Side-chain replacements in a minibinder against a PadR regulator

The target was a bacterial protein containing a PadR transcription regulator N-terminal domain: MPSLLLAALLDGPAHGYELMDRLEASSGGSWRPSPGSVYPLLQSFVDGGLVEGSDANGRRVFALTDAGREQALQGQDGDIATEEAATHEELHHSPLRTEMERLKAAARQVSSSEASAEQMEQAIAAVRNARQTLYRILMDQ

The starting binder had 71 residues: SARMARLAQRLLDRFYEEFARDDPEAADLLDELNMGFANGSLTARQVLERLRELVADKPEFRELVDAALRQ

Computed backbone of the complex, before any changes:
């Protein structure tokens, strides 16, 4: 993930949430990092002079330094990017991941249907319930 | 405690997904808390106390934070 995170900043400065959106989009929506995995790396990049944080319109924005840009471009074509992609892909091939893909497909069909506002609320509630169950599993560990 | 620290990070992760997209002030606070926790300048208890303020008017989320503080 380190090379993927640096590469995501090549598109310009980003807020923390936006950066996670970029990482998700670059995977085609199959993977999204958590703050707990991203912020330690950002801190190490700030400490290493690869990334700098600044305030823009009252919000914290992260951007590559010149050194960070050079390393991000090198990592895109290197073995590091290939190794991270393989690790990232391996994490996304589980039975839970398969069910998420099926759920995503079903949600798209509902969204493209003639669903009423009430039916859409019902669909959203079902997905919210599933999410809350997963969080409960994590909180019980 | 180690359990409190684990729960603090899980609530940071969850609250990021619940609030950061549509609430810039929440996003800024969550960014600050995540960085401070990752670099050790904030303890798990400090993070949880700040999260408690964020969700003071949201009873179901506040209960999650209170439970973590009891660890």
């Amino acid at each position: 993930m380190p090379s993927l995170l640096l590469a995501a900043l090549l598109d310009g400065p980003a807020h923390g949430y936006e950066l996670m959106d970029r990482l998700e989009a670059s995977s085609g929506g199959s993977w999204r990092p958590s703050p707990g995995s991203v912020y330690p790396l950002l801190q190490s990049f700030v400490d290493g002079g690869l990334v700098e944080g600044s305030d823009a319109n009252g919000r914290r924005v992260f951007a590559l330094t010149d050194a960070g840009r050079e390393q991000a471009l090198q990592g895109q074509d290197g073995d590091i990017a290939t190794e991270e992609a393989a690790t990232h892909e391996e994490l996304h091939h589980s039975p839970l991941r398969t069910e998420m893909e099926r759920l995503k497909a079903a949600a798209r069909q509902v969204s493209s249907s003639e669903a009423s506002a009430e039916q859409m609320e019902q669909a959203i509630a079902a997905v919210r319930n599933a999410r809350q169950t997963l969080y409960r599993i994590l909180m019980d560990q | 405690s180690a359990r409190m620290a684990r729960l603090a990070q899980r609530l940071l992760d969850r609250f990021y997904e619940e609030f950061a997209r549509d609430d810039p002030e929440a996003a800024d606070l969550l960014d600050e808390l995540n960085m401070g926790f990752a670099n050790g300048s904030l303890t798990a208890r400090q993070v949880l106390e700040r999260l408690r303020e964020l969700v003071a008017d949201k009873p179901e989320f506040r209960e999650l934070v209170d439970a973590a503080l009891r660890q």

The site took in the target's H15 to D21, its stretch from R32 to V46, a strand carrying R59, R60 and F62, and its C-terminal end, R128 to Q141. All the structures and outcomes here were predicted by computer and judged at the interface, with nothing measured. Each variant was compared with the best design so far, which we'll call the reference.

We began with L7Q/D13E. The binder's L7 lay against target M139, while D13 touched target P35 and hydrogen-bonded to the backbone of G36. Given this pair, the binder was predicted to bind far worse. It could not be placed reliably on the target, leaving no contacts to explain the loss.

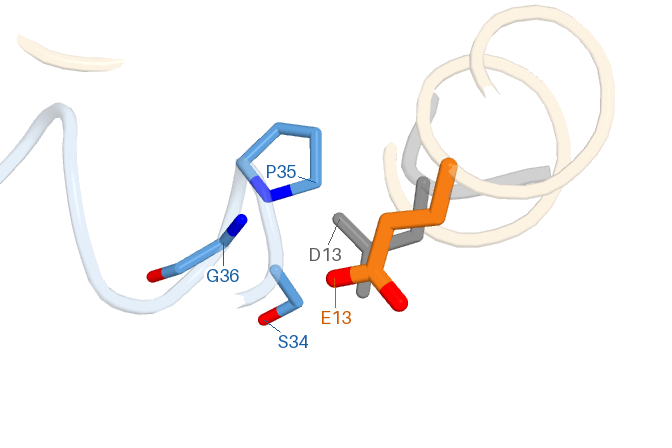
D13E beside target S34, P35 and G36, with the old side chain gray, the new one orange and the target's residues blue. Only one of the repeated predictions is pictured each time, with dashes for its possible hydrogen bonds; some don't hold up in repeat predictions, and the text doesn't count them.

In A27L/M35Q, the alanine had grazed target R59, and the methionine had rested on Y39, Q43 and F62. Modelled binding held about steady. L27 reached target Y17, and Q35 lay on target R60 and F62. Polar contacts came and went elsewhere, so gains may have offset losses. Neither replacement was kept.

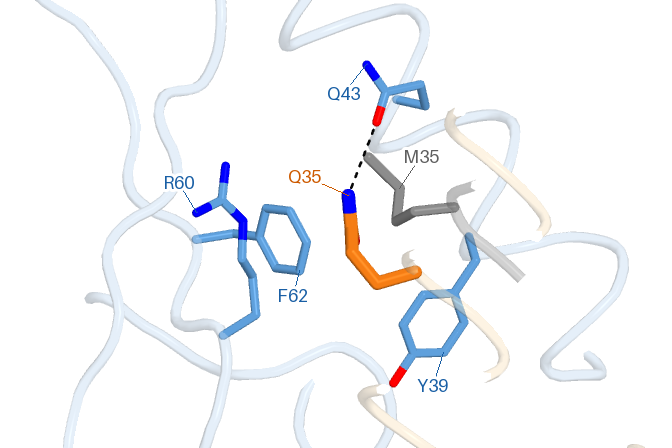
M35Q among target Y39, Q43, R60 and F62.

D13K/D31F removed two aspartates, one at target P35 and G36, the other hydrogen-bonded to target Y39. Here's what that did: it sharply lowered predicted affinity. No dependable bound arrangement emerged. The charge reversal or the bulky ring could have been responsible.

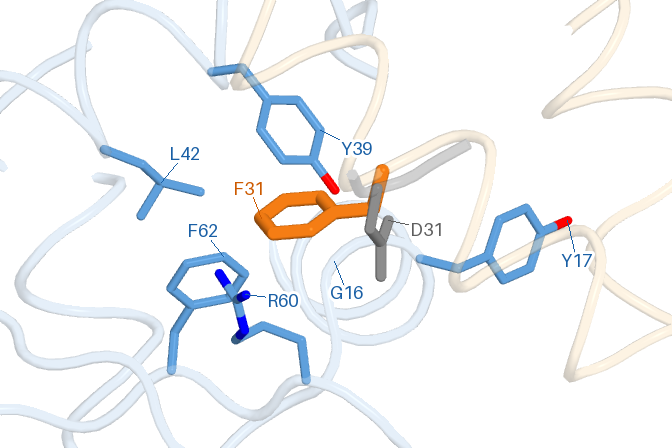
D31F, laid onto the earlier design's pose, near target G16, Y17, Y39 and F62.

Next came R14I/P24G. The binder's R14 leaned on target Y135, and P24 had no lasting contact. What happened to computed binding was that it went up a great deal, and this became the reference. I14 still met Y135, binder E18 gained packing and a hydrogen bond with that tyrosine, and binder E60 reached target Q132. Isoleucine plausibly suited a hydrophobic patch flanked by arginines better than another positive charge did, though the glycine may have contributed too.

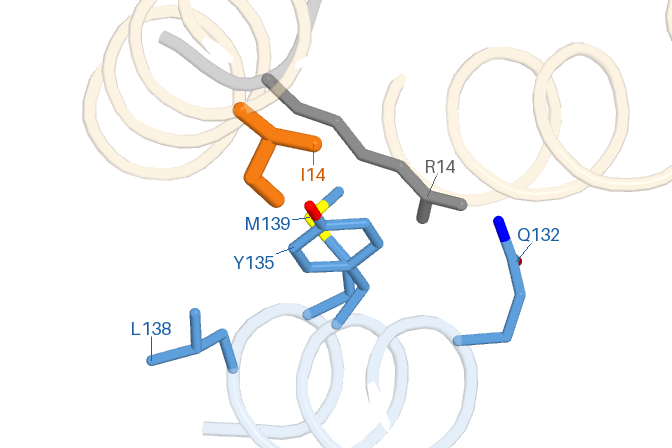
R14I facing target Q132, Y135, L138 and M139.

A38V enlarged an alanine that sat on target Y39 and P40. With it introduced, expected affinity hardly moved. Valine kept both contacts and added target Q43, suggesting spare room but little reward for filling it. The alanine stayed.

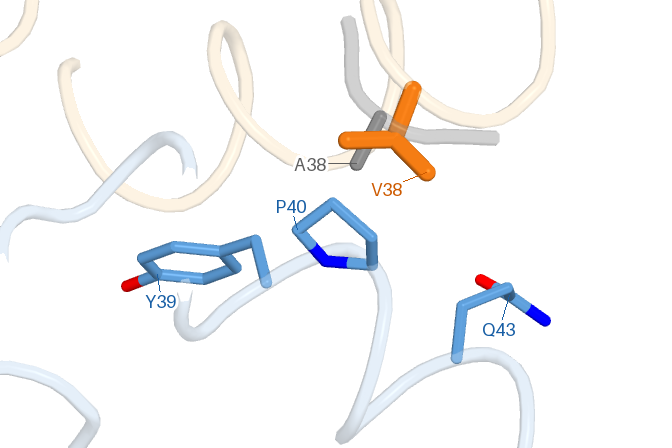
A38V beside target Y39, P40 and Q43.

L11I reshaped a leucine touching target M139. Given isoleucine, the binder was predicted to bind about the same, and leucine was retained. The M139 contact survived, so either branching pattern apparently served.

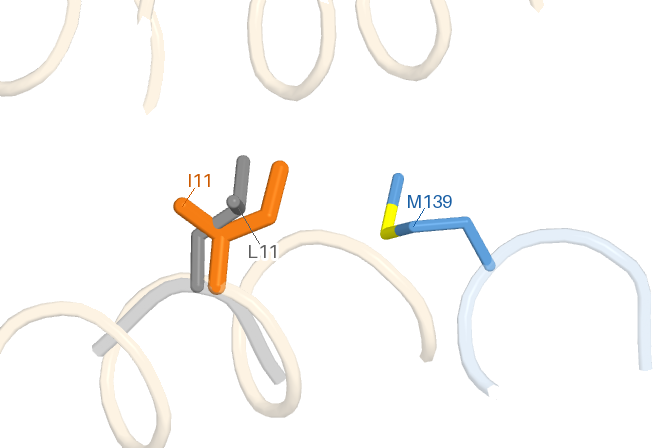
L11I next to target M139.

In L7M/Q9Y, the old residues met target M139 and G36, respectively. Binding dropped, according to the model. M7 added target Q141 and Y9 added target P35, but binder R10 lost its packing on Q141, and binder Y16 its hydrogen bond to the backbone of target Y17. The new side chains may have nudged more useful contacts out of place.

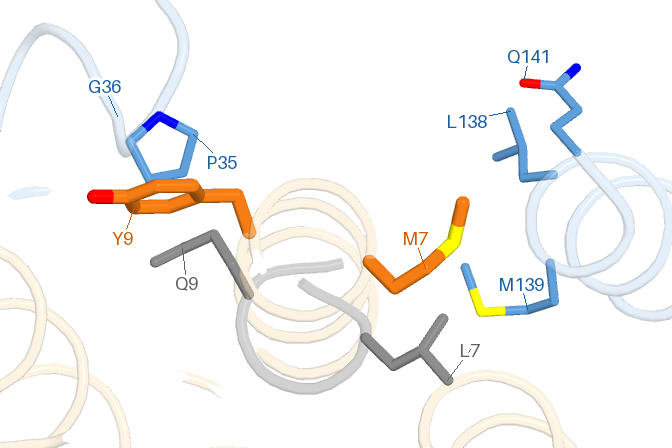
L7M/Q9Y with target P35, G36, M139 and Q141.

D13N/Y16N changed the aspartate at target P35 and G36, along with a tyrosine that touched target Y17, M20 and P35 and hydrogen-bonded to Y39 and the Y17 backbone. This pair raised predicted affinity and was carried into the reference. Both asparagines touched P35, and N16 kept the bond to Y39. On the binder's second helix, A27 gained target H15, while D28 hydrogen-bonded to H15 and the backbone of target R60. Shedding bulk, charge or both perhaps let that helix settle closer.

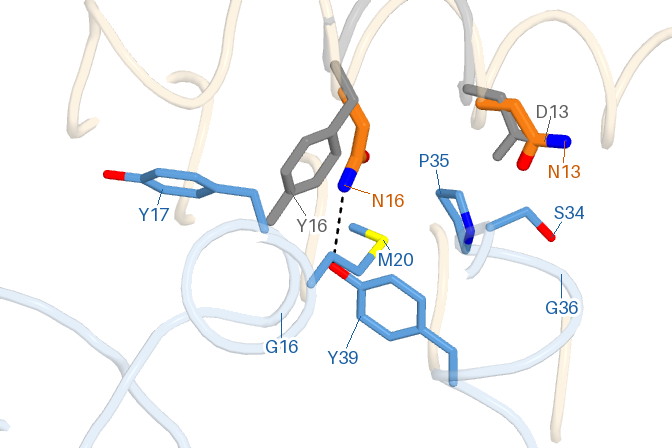
D13N/Y16N among target Y17, M20, P35, G36 and Y39.

Then came N13D/R21K. N13 touched target P35, and binder R21 lay on target Y17, forming a salt bridge with target D21 despite the nearby positive charge of R32. Computed binding went down. D13 regained the G36 bond, but K21 held no steady contact, and the recent links to target H15 and R60 disappeared. Either replacement could have cost the binder that fit.

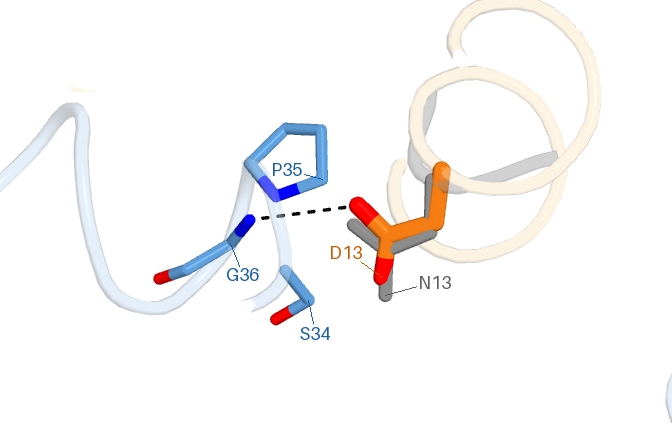
N13D beside target S34, P35 and G36.

G24W/D28I replaced a glycine that brushed target H15 and R59, and the aspartate bonded to H15 and the R60 backbone. With these introduced, modelled affinity fell. Both new side chains met R59, and I28 also touched target G58, but binder A27 and D31 came off H15. Added hydrophobic bulk seemed a poor substitute for the aspartate's hydrogen bonds.

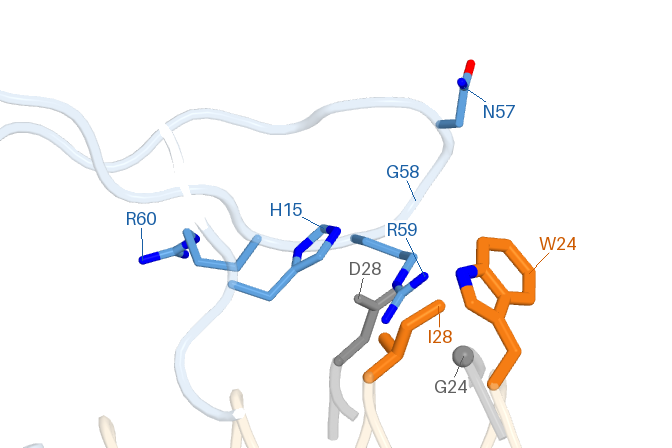
G24W/D28I near target H15, G58, R59 and R60.

N13D/L64E altered the asparagine on target P35 and a leucine in the binder's fourth helix that only skimmed target Q132, Y135, R136 and M139. Given both, the binder was expected to bind much worse. D13 again bonded to target G36 while contacts with H15 were lost, and E64 lay against M139. A carboxylate on that nonpolar surface may have added to any cost at position 13.

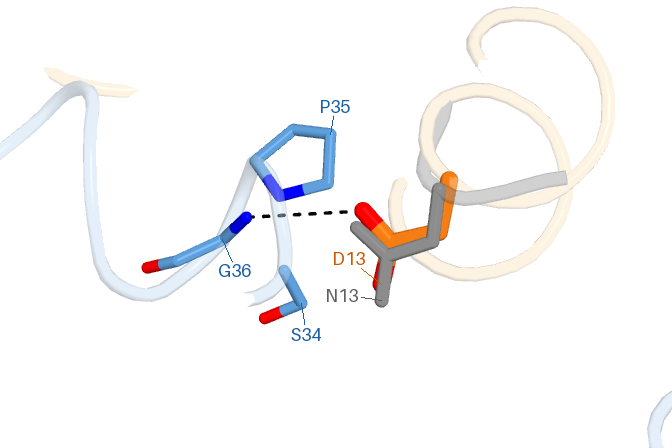
N13D with target S34, P35 and G36.

N34S shortened an asparagine resting on target Y39. Binding dropped in the prediction. Serine still touched Y39, so the contacts did not explain the decline.

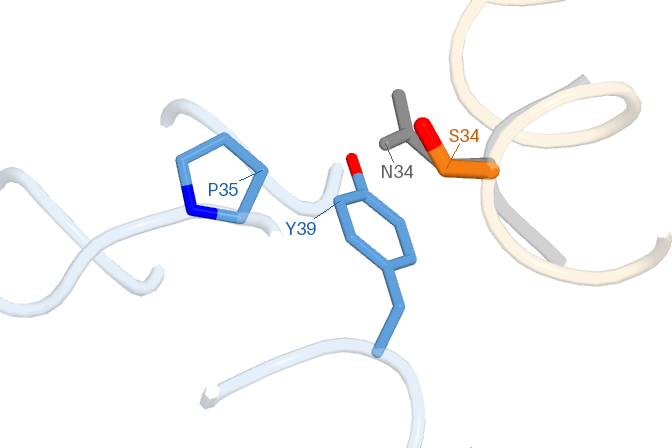
N34S beside target P35 and Y39.

L64F returned to the leucine that skimmed the target's C-terminal helix. Here's what it did: it raised computed affinity, giving a new reference. F64 packed against target Y135, R136 and M139. This replacement came alone and so earned the credit, probably because the ring spanned a gap that leucine could not.

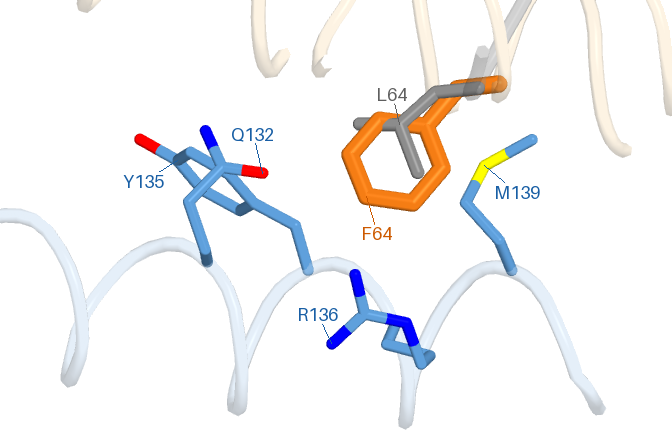
L64F facing target Q132, Y135, R136 and M139.

N13D/N16Y put the starting residues back in place of the two asparagines, which touched target P35, with N16 also bonded to Y39. What happened to predicted binding was that it went down. The old contacts with target G36, Y17 and M20 returned, but binder A27 left H15 and Y17, and D28 lost its bond to H15. Again, extra contacts on the first helix seemed to come at the second helix's expense.

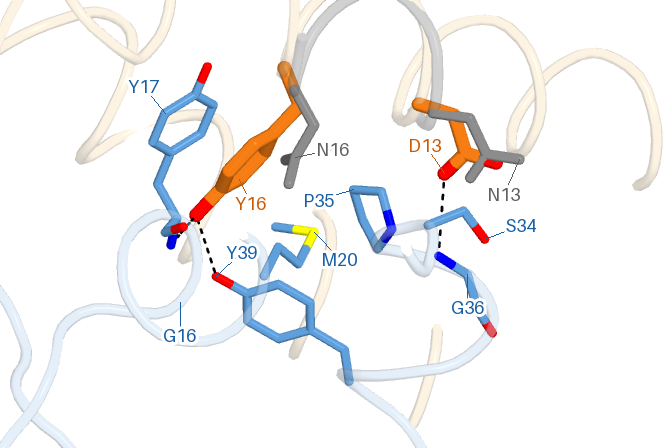
N13D/N16Y among target Y17, M20, P35, G36 and Y39.

N34L made the residue on target Y39 hydrophobic. With leucine introduced, expected affinity fell. L34 added target P35 and the first helix gained contacts, but binder A27 lost target H15 and Y17, and D28 its bond to the R60 backbone. Since serine had also fared worse, asparagine's size and polarity may both have mattered.

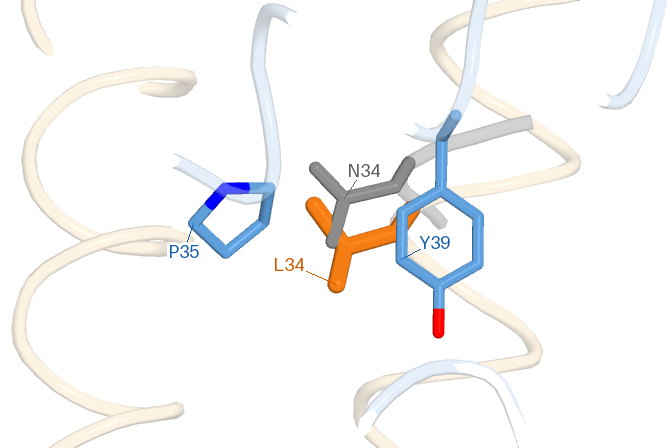
N34L beside target P35 and Y39.

In E25F/F61D, the glutamate had scarcely reached target R59, while the phenylalanine lay on Q132 and Y135. Given this pair, the binder was predicted to bind far worse. F25 found no regular partner. D61 formed a salt bridge with target R131 and a hydrogen bond with Y135, yet binder L11 lost target M139, and E17 its salt bridge to target R32. The new polar contacts probably could not make up for the missing ring, although F25 may have shared the blame.

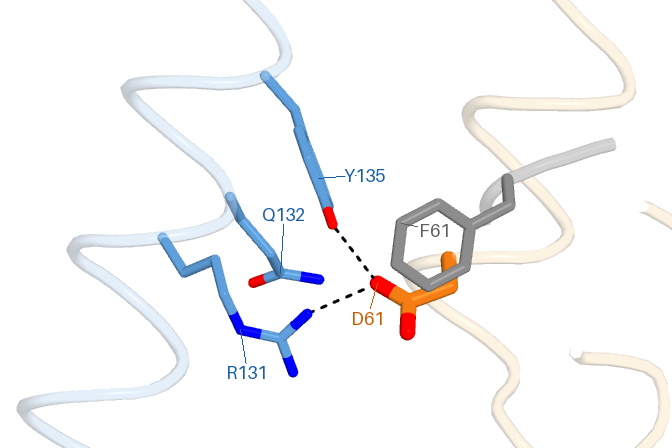
F61D near target R131, Q132 and Y135.

The best design overall carried D13N/R14I/Y16N/P24G/L64F and was predicted to bind far better than the start, with a confidently modelled interface: SARMARLAQRLLNIFNEEFARDDGEAADLLDELNMGFANGSLTARQVLERLRELVADKPEFREFVDAALRQ

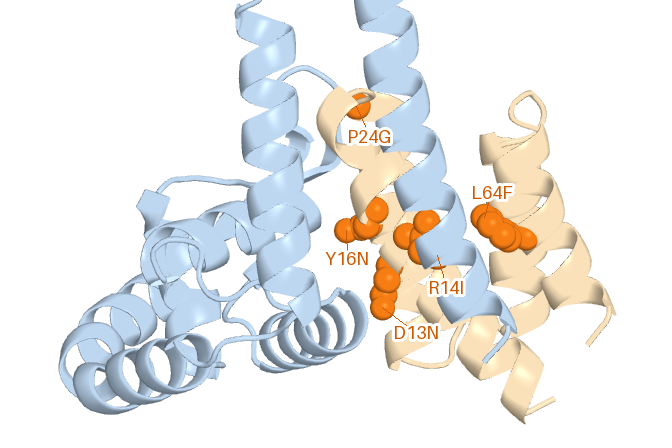
The whole final complex, with the target pale blue, the binder pale orange and the side chains that differ from the start as orange spheres.

So what did this target want? Along its C-terminal helix, around Y135 and M139, the predictions favored hydrophobic cover from binder L7, L11, I14, F61 and F64. The evidence was cleanest for the ring at 64, and position 11 accepted isoleucine too. Around that patch, binder R3, R6 and R10 hydrogen-bonded to the target's tail and E18 paired with target R131, though none of these was varied.

Across the rest of the site, the predictions favored asparagines at binder positions 13, 16 and 34, with 13 and 16 supported only in combination. They also favored a second helix seated against target H15, Y39 and the strand, using the aspartates at 28 and 31 for hydrogen bonds and A27, M35 and A38 for packing, where some change was tolerated. They argued against serine or leucine at 34 and, from paired replacements only, against charge at 13, acids at 61 or 64, and hydrophobic residues at 28 or 31. Variants that gained local contacts while losing the binder's hold on target H15 were consistently predicted to bind worse.